How does an antibody grip a helical surface where exposed hydrocarbon sits among acidic side chains? Covering the greasy parts is favorable, but any carboxylate buried along with them loses its water and needs another partner. That was the problem posed by this site on a putative phage metallopeptidase domain-containing protein from Sulfurimonas sp.

Target: MSNRYEHVTDQLVEVFLNVVEERFPELQNLKVYLVFDLKKRMNRGKFVLASIEKASSKIKFFTETEDNPEGYDLILIVNKNTFDIASDKDRKRIISHELRHVLFDEEGKILLIGHDICDFSSEIELNIDDPRWKERLTTEVLLSYE

Starting Fv: VH: EVQLQQSGPELVKPGASVKMSCKASGYDFTDYYIHWVKQKPGQGLEWIGYIEPIDGETKYNEKFKGKATLTSDKSSSTAYMELSSLTSEDSAVYYCARQASMEYWGQGTLVTVSA VL: DIVMTQSPATLSVTPGDRVSLSCRASQSVSLYFHWYRQKSHESPRLLIKYASISVSGIPSRFSGSGSGSDFTLSINSVEPEDVGVYYCQNGHGGTYTFGSGTKLEIK

Predicted complex (target, then binder):
Amino acid sequence: MSNRYEHVTDQLVEVFLNVVEERFPELQNLKVYLVFDLKKRMNRGKFVLASIEKASSKIKFFTETEDNPEGYDLILIVNKNTFDIASDKDRKRIISHELRHVLFDEEGKILLIGHDICDFSSEIELNIDDPRWKERLTTEVLLSYE
Amino acid sequence: EVQLQQSGPELVKPGASVKMSCKASGYDFTDYYIHWVKQKPGQGLEWIGYIEPIDGETKYNEKFKGKATLTSDKSSSTAYMELSSLTSEDSAVYYCARQASMEYWGQGTLVTVSA
Amino acid sequence: DIVMTQSPATLSVTPGDRVSLSCRASQSVSLYFHWYRQKSHESPRLLIKYASISVSGIPSRFSGSGSGSDFTLSINSVEPEDVGVYYCQNGHGGTYTFGSGTKLEIK
Repeated sequence: MSNRYEHVTDQLVEVFLNVVEERFPELQNLKVYLVFDLKKRMNRGKFVLASIEKASSKIKFFTETEDNPEGYDLILIVNKNTFDIASDKDRKRIISHELRHVLFDEEGKILLIGHDICDFSSEIELNIDDPRWKERLTTEVLLSYE
Repeated sequence: EVQLQQSGPELVKPGASVKMSCKASGYDFTDYYIHWVKQKPGQGLEWIGYIEPIDGETKYNEKFKGKATLTSDKSSSTAYMELSSLTSEDSAVYYCARQASMEYWGQGTLVTVSA
Repeated sequence: DIVMTQSPATLSVTPGDRVSLSCRASQSVSLYFHWYRQKSHESPRLLIKYASISVSGIPSRFSGSGSGSDFTLSINSVEPEDVGVYYCQNGHGGTYTFGSGTKLEIK
């Protein structure tokens, strides 16, 4: 039987907790289930270094334990080979990037958001002096139609 | 190899200000927060605040707002803390430490406020 | 803000004893909980991070357990060099609080 997923090591747990503590203190009460993915995963032709998703009601129930009676809120999946190869700095980048998807609505419920920037690296480098130029211009144009 | 080297002891008068330093070496200074901790003689530890060196963002314990000012200089890999309007309650050893889990600590800077 | 209550305030032991130091947070701090030892005239030293994670260079006789609001530092077999003051600390909610300390003495 092929074993796709692997339990995480203390190294990944430590990096995760450090990133939350330093960069995302608002997420400290979330129960995040960490897991290694042993297989290469592609999404629309791009390699997936890690992903985050909400735990379904079924998964929340299956993850209930004596130490965690309400189960997990989120699942954070990290590619094992990526983590093993990555520098300490890149490990933090991977975790921080995935946690950036997480917000809370006004009722305190978890909301996963998409990326706010989708662009070419060369264009980002050319426009480093005004990295939000497209958002600014779009707003100006939309206002012109009012 | 990671080291936090703090500036030497200070003897200052009430009402004055003092600025102390914490020079980091052995790692990329901008990758980690620098925390500051107070310890009065024979007493426990008290968190003052932190600075994020990459962008200069700070957070303070409410007790130290208006008392402590945290800054840093990326080019010299040095964090600074200035204490203002000194009183005898400010006489303490002040530590800098790296990261939230504070694995690396400076040796401490003794501040003595005396008339 | 979170209050950290350490007990006992002073612990006198014989070398070789197994000891447990307790720290209770006034509210849940999950795993954002660390243990330090401070020897006389020295900077504090991190012993255990995130409740139970080992720190490089710390003897294996030190271990941590607990979650939520109740945490324990265990020393499997106390050695004379373990004399000092032990502090718990949390970083939950973006603020950082130390406990009042437990002084460990050798009889």

Residues are numbered sequentially along each chain, without an antibody scheme. Those marked heavy-chain or light-chain are the antibody's, and the rest are the target's. All structures and shifts in binding below came from a computer model assessing predicted complexes, and none was measured.

At the start, the light chain lay across V13, E14, L17, N18, V20 and E21, with CDR-L3 reaching Q28 and N29. The heavy chain met E21, E22 and K89. Each candidate was built from and compared with the parent, the best design up to that point.

Light-chain Y32F, in CDR-L1, left the modelled interface about as good as before and was not kept. The tyrosine had rested against L17, V20, E21 and Q28, and phenylalanine held all but E21. Nearby contacts were reshuffled, with heavy-chain Q99 gaining a hydrogen bond to the E21 backbone and light-chain G91 losing its bond to Q28. The hydroxyl seemed dispensable.

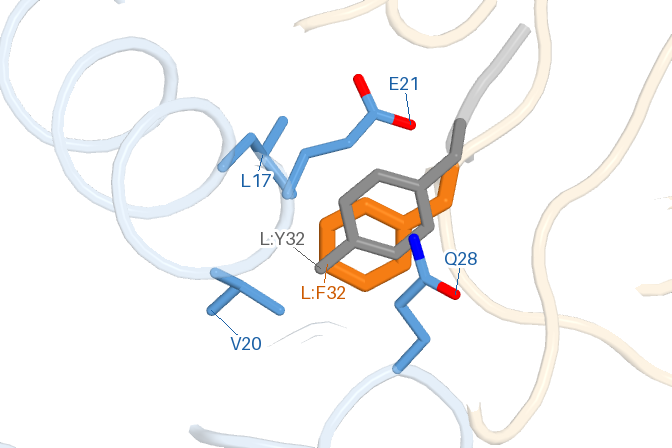
Light-chain Y32F beside L17, V20, E21 and Q28, with the old side chain gray, the new one orange and target residues blue. In every panel, a dashed line is a polar contact in that particular model; the discussion ignores those that don't recur across predictions.

Heavy-chain Y33S, in CDR-H1, gave a better predicted binder, which became the parent. Tyrosine had hydrogen-bonded to the E22 backbone, whereas serine only grazed that residue. Losing a bond does not explain a gain, though removing the large ring may have let the neighboring loops settle more comfortably.

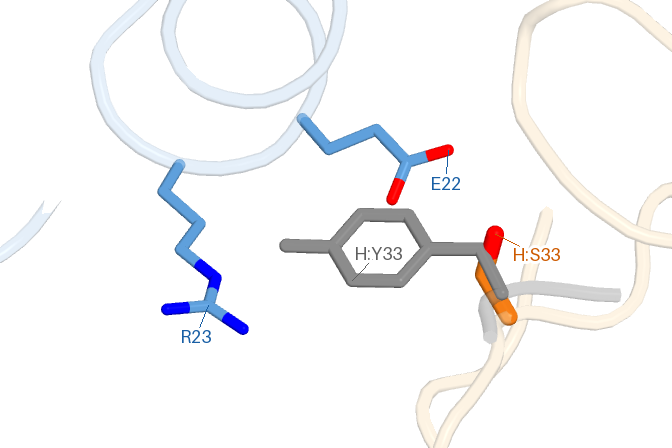
Heavy-chain Y33S near E22 and R23.

With light-chain Y32R, the modelled interface deteriorated sharply, and the change was dropped. The ring's contacts with L17, V20, E21 and Q28 gave way to a complex that could not be placed reliably. Arginine might look like a partner for E21, but a flexible, charged side chain is probably a poor cover for leucine and valine.

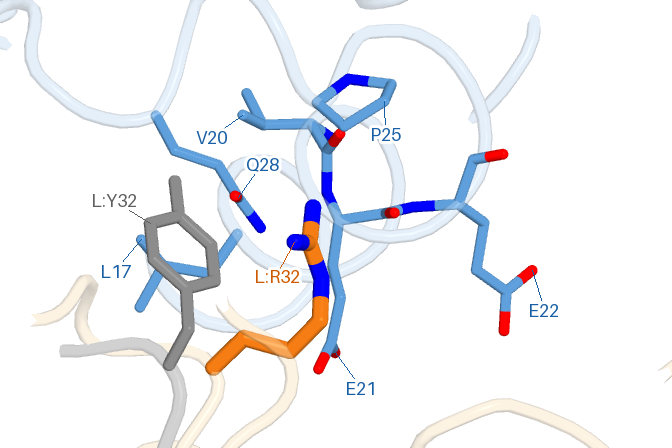
Light-chain Y32R laid onto the parent's pose, near L17, V20, E21 and Q28.

Heavy-chain S33E produced a far poorer predicted binder and was discarded. Serine had sat at the edge of E22, and with glutamate no dependable arrangement emerged. Repulsion between the two carboxylates is the likely reason.

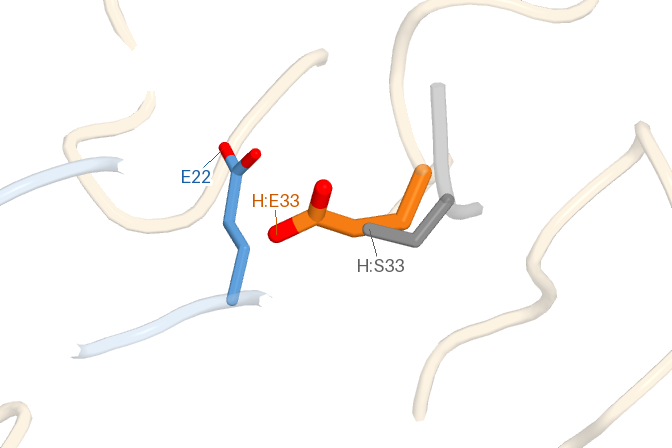
Heavy-chain S33E next to E22.

Combining light-chain L31K and G91V made no real difference to the prediction, so the parent stayed. Lysine touched L17 as leucine had, presumably through its hydrocarbon stem. Valine, in CDR-L3, kept the backbone bond to Q28 and added contact with E21. That glutamate gained a hydrogen bond from light-chain Y96 but lost one from light-chain H34, among other trades that may have cancelled out.

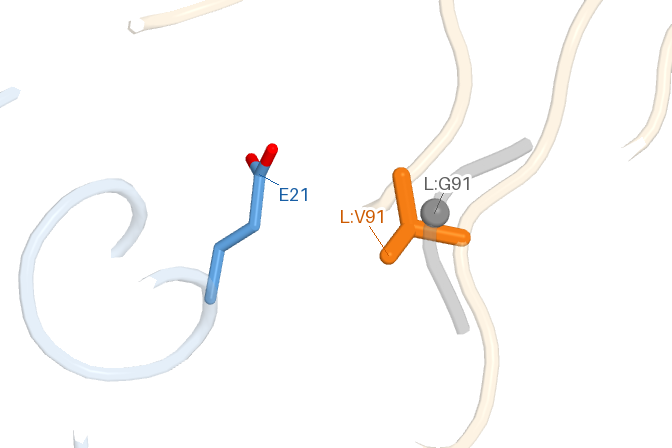
Light-chain G91V next to E21.

Light-chain Y50D, in CDR-L2, made the modelled interface much worse and was rejected. This tyrosine had stretched across E14, L17, N18 and E21, hydrogen-bonding to the last two. The aspartate variant had no trustworthy pose, plausibly because it removed a broad contact surface and put negative charge between glutamates.

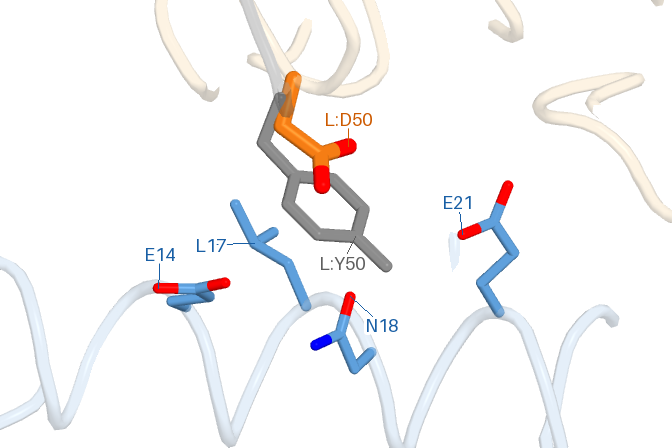
Light-chain Y50D among E14, L17, N18 and E21.

The modelled interface improved with light-chain G91S, and this candidate became the parent. Glycine had offered only its backbone bond to Q28. Serine preserved that while touching and hydrogen-bonding to E21, although heavy-chain A100 lost a backbone bond to E22. A small hydroxyl seems well suited to a partly covered carboxylate, since it can stand in for water without needing much room.

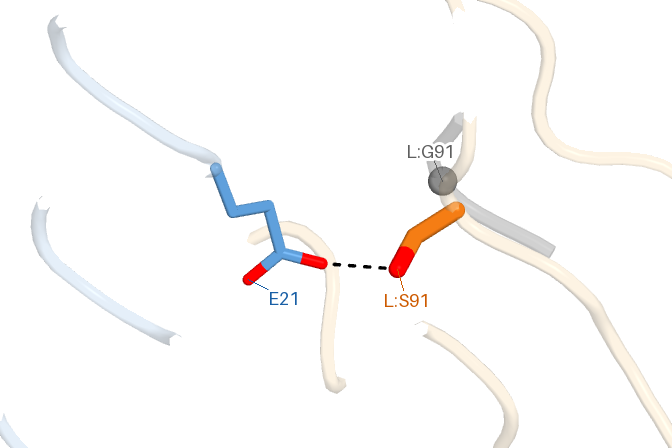
Light-chain G91S next to E21.

Light-chain Y32K together with S91M was a far poorer predicted binder, and neither change was kept. The pair removed both the ring over L17 and V20 and the hydroxyl serving E21, and no convincing complex was found. The lysine result echoes the arginine one, but methionine could share the blame.

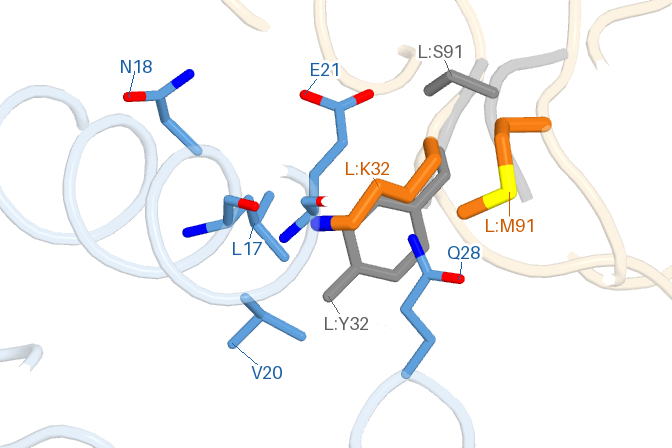
Light-chain Y32K and S91M laid onto the parent's pose, near L17, V20, E21 and Q28.

Heavy-chain Q99R, in CDR-H3, left predicted binding essentially level and was set aside. Glutamine had brushed N18, E22 and K92, and arginine brushed E14, N18 and E22. No salt bridge formed, suggesting that merely bringing positive charge near this acidic surface achieves little.

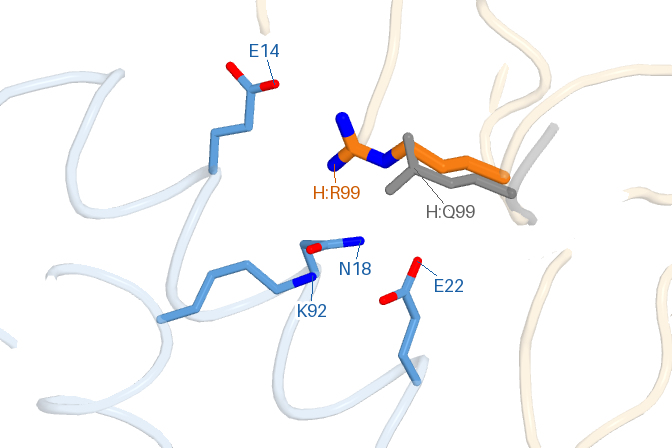
Heavy-chain Q99R near E14, N18, E22 and K92.

Pairing light-chain Y32F with I53F improved the modelled interface, and both passed into the parent. Light-chain F32 kept the tyrosine's contacts with L17, V20, E21 and Q28. In CDR-L2, light-chain F53 covered D10, V13 and E14 as isoleucine had, and also reached L17. Meanwhile, E22 gained hydrogen bonds from heavy-chain S33 and the heavy-chain A100 backbone, though heavy-chain E52 came uncomfortably close to its like charge. Fuller coverage of L17 is a reasonable explanation, given the earlier neutral result for Y32F. However, that was in a different parent, and I53F was never tested alone.

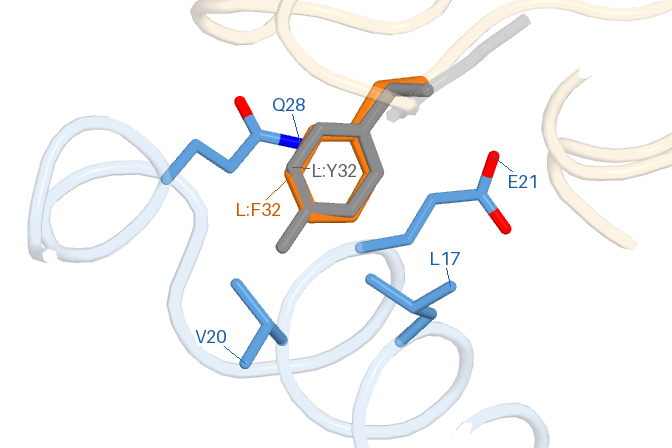
Light-chain Y32F, part of the pair, against L17, V20, E21 and Q28.

Heavy-chain S101V plus light-chain S91W yielded a poorer predicted binder and went no further. Valine in CDR-H3 remained peripheral, like the serine before it. Tryptophan spread over V20, E21, P25 and Q28 but gave up the serine's hydrogen bond to E21. Heavy-chain S33 and A100 also lost their bonds to E22, while heavy-chain Q99 and light-chain Y96 made new ones to E22 and E21, respectively. The bulky ring may have disturbed the fit, though its effect was not isolated.

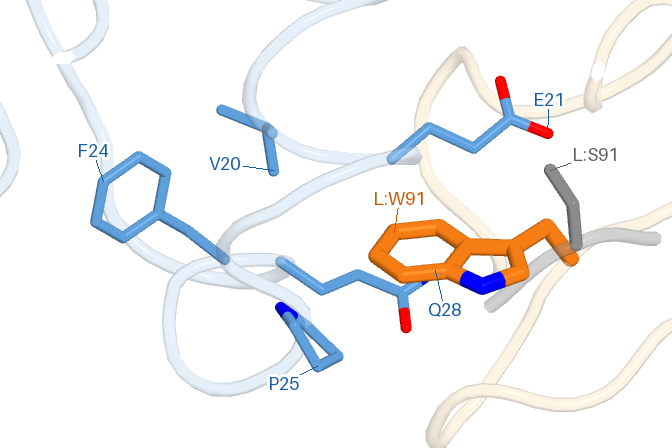
Light-chain S91W beside V20, E21, F24, P25 and Q28.

After light-chain L31V the prediction hardly moved, and the parent was retained. The shorter side chain still touched L17, so this CDR-L1 position appeared undemanding about the hydrocarbon it supplied.

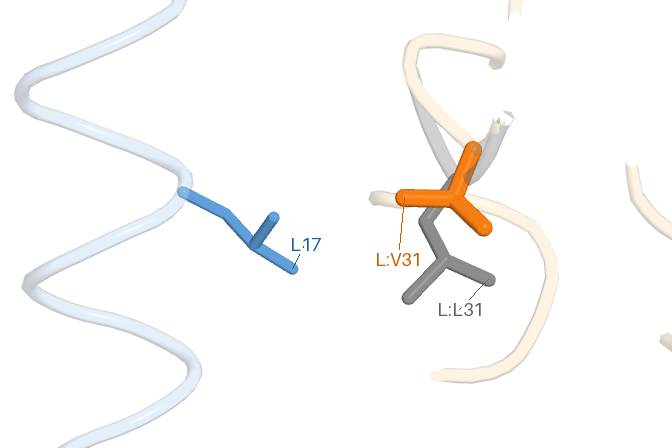
Light-chain L31V next to L17.

Heavy-chain A100G with light-chain H92F also came out about even and was not adopted. Alanine in CDR-H3 had touched E21 and bonded to E22 through its backbone, while glycine only skimmed both. Phenylalanine in CDR-L3 kept the histidine's contact with Q28 and swapped its hydrogen bond to N29 for simple contact. Heavy-chain Q99 replaced heavy-chain S33 as a partner for E22, and heavy-chain E52 no longer crowded it, which may have offset the losses.

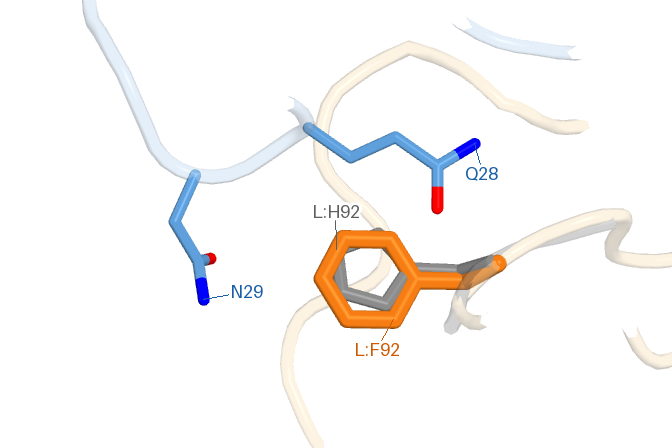
Light-chain H92F beside Q28 and N29.

Heavy-chain S101N and light-chain S30N together had no appreciable effect on the modelled interface, so neither was carried on. The heavy-chain asparagine stayed at the fringe of N18, E21 and E22. The light-chain one, in CDR-L1, turned a glancing contact with Q28 into a hydrogen bond to its backbone. Such a bond may gain little over the water it replaces.

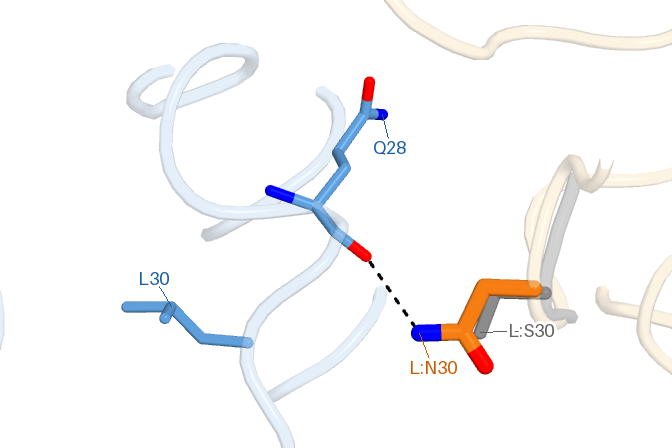
Light-chain S30N near Q28 and L30.

The modelled interface deteriorated with heavy-chain S33T and A100V, and the parent stood. Threonine lost the serine's hydrogen bond to E22 and found no stable contact. Valine leaned on N18 and E22, giving up the alanine's contact with E21 and backbone bond to E22, and light-chain Y50 slipped off E14. Branched side chains may be awkward here, but either change could be responsible.

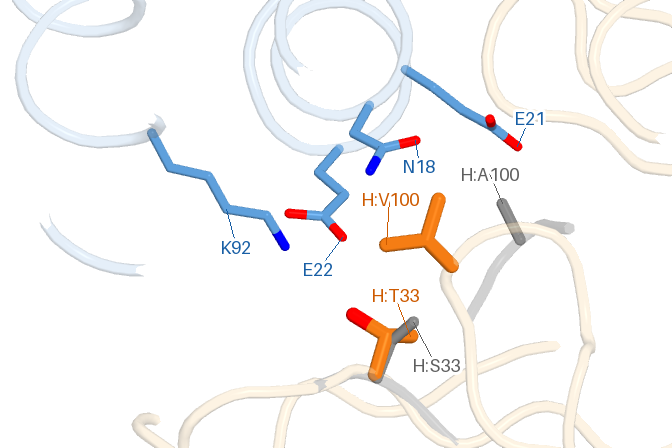
Heavy-chain S33T and A100V near N18, E21, E22 and K92, with the parent laid onto the new pose.

Heavy-chain Y32D combined with light-chain Y50N was a poorer predicted binder and was abandoned. In CDR-H1, aspartate turned a faint contact with K92 into a salt bridge, but also approached the negative E22. Asparagine retained only L17 from the tyrosine's broad footprint, losing the hydrogen bonds to N18 and E21. That loss fits the earlier Y50D result, although the two changes cannot be separated.

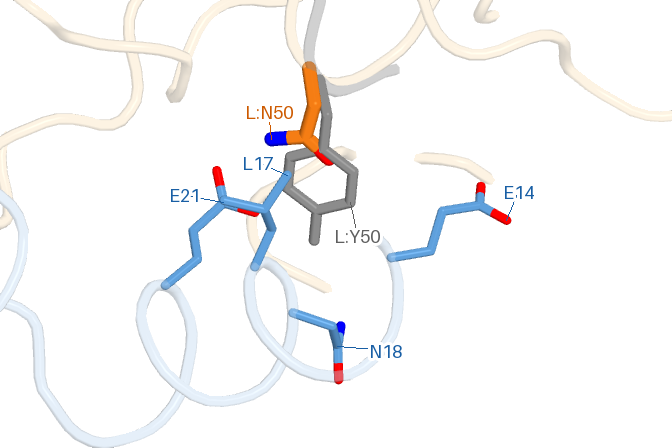
Light-chain Y50N among E14, L17, N18 and E21.

Heavy-chain A100R weakened predicted binding and was not kept. Arginine hydrogen-bonded to N18 and formed a salt bridge with D88, but came close to the positive K92. The alanine's contacts with E21 and E22 vanished, as did the bond from heavy-chain S33 to E22. The new pairing apparently did not pay for the disruption.

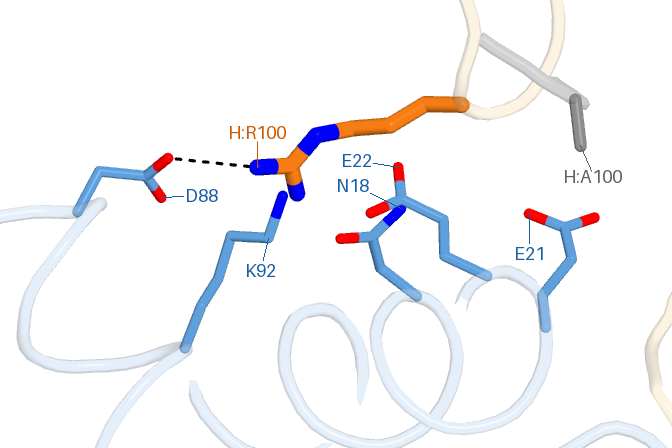
Heavy-chain A100R near N18, E21, E22, D88 and K92, with the parent laid onto the new pose.

The best design overall carried heavy-chain Y33S and light-chain Y32F, I53F and G91S. It was a far better predicted binder than the starting Fv, with an interface modelled at moderate confidence.

Final Fv: VH: EVQLQQSGPELVKPGASVKMSCKASGYDFTDYSIHWVKQKPGQGLEWIGYIEPIDGETKYNEKFKGKATLTSDKSSSTAYMELSSLTSEDSAVYYCARQASMEYWGQGTLVTVSA VL: DIVMTQSPATLSVTPGDRVSLSCRASQSVSLFFHWYRQKSHESPRLLIKYASFSVSGIPSRFSGSGSGSDFTLSINSVEPEDVGVYYCQNSHGGTYTFGSGTKLEIK

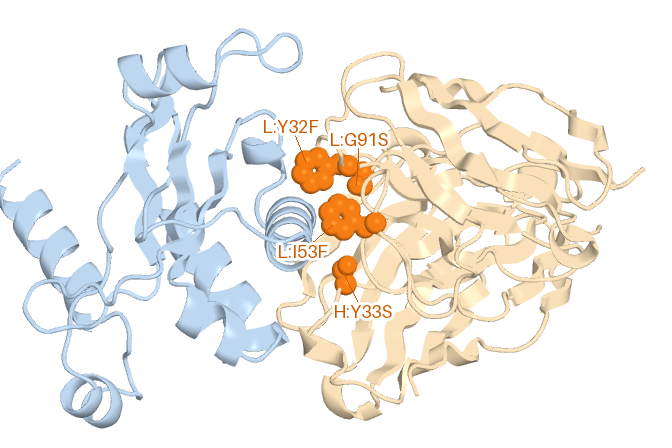
The final complex, with the target pale blue, the antibody pale orange and side chains differing from the start as orange spheres.

For this target, the predictions favor aromatic cover around V13, L17 and V20: phenylalanine or tyrosine at light-chain 32, tyrosine at light-chain 50 and, less certainly, phenylalanine at light-chain 53. They also favor neutral hydrogen-bond donors for the glutamates, with light-chain H34, Y50 and S91 serving E21, and heavy-chain S33 and the backbone of a small residue at heavy-chain 100 serving E22. Around this core, the final model kept salt bridges from light-chain K49 to E14 and heavy-chain D31 to K89, plus CDR-L3 hydrogen bonds to Q28 and N29, though the salt bridges were never tested directly.

The predictions argue against positive charge at light-chain 32, acids at heavy-chain 33 or light-chain 50, and arginine at heavy-chain 100. Bulk at light-chain 91 is also suspect, on evidence from paired changes only. Light-chain 31 was more forgiving, and extra polar contacts at the edges brought no clear predicted benefit.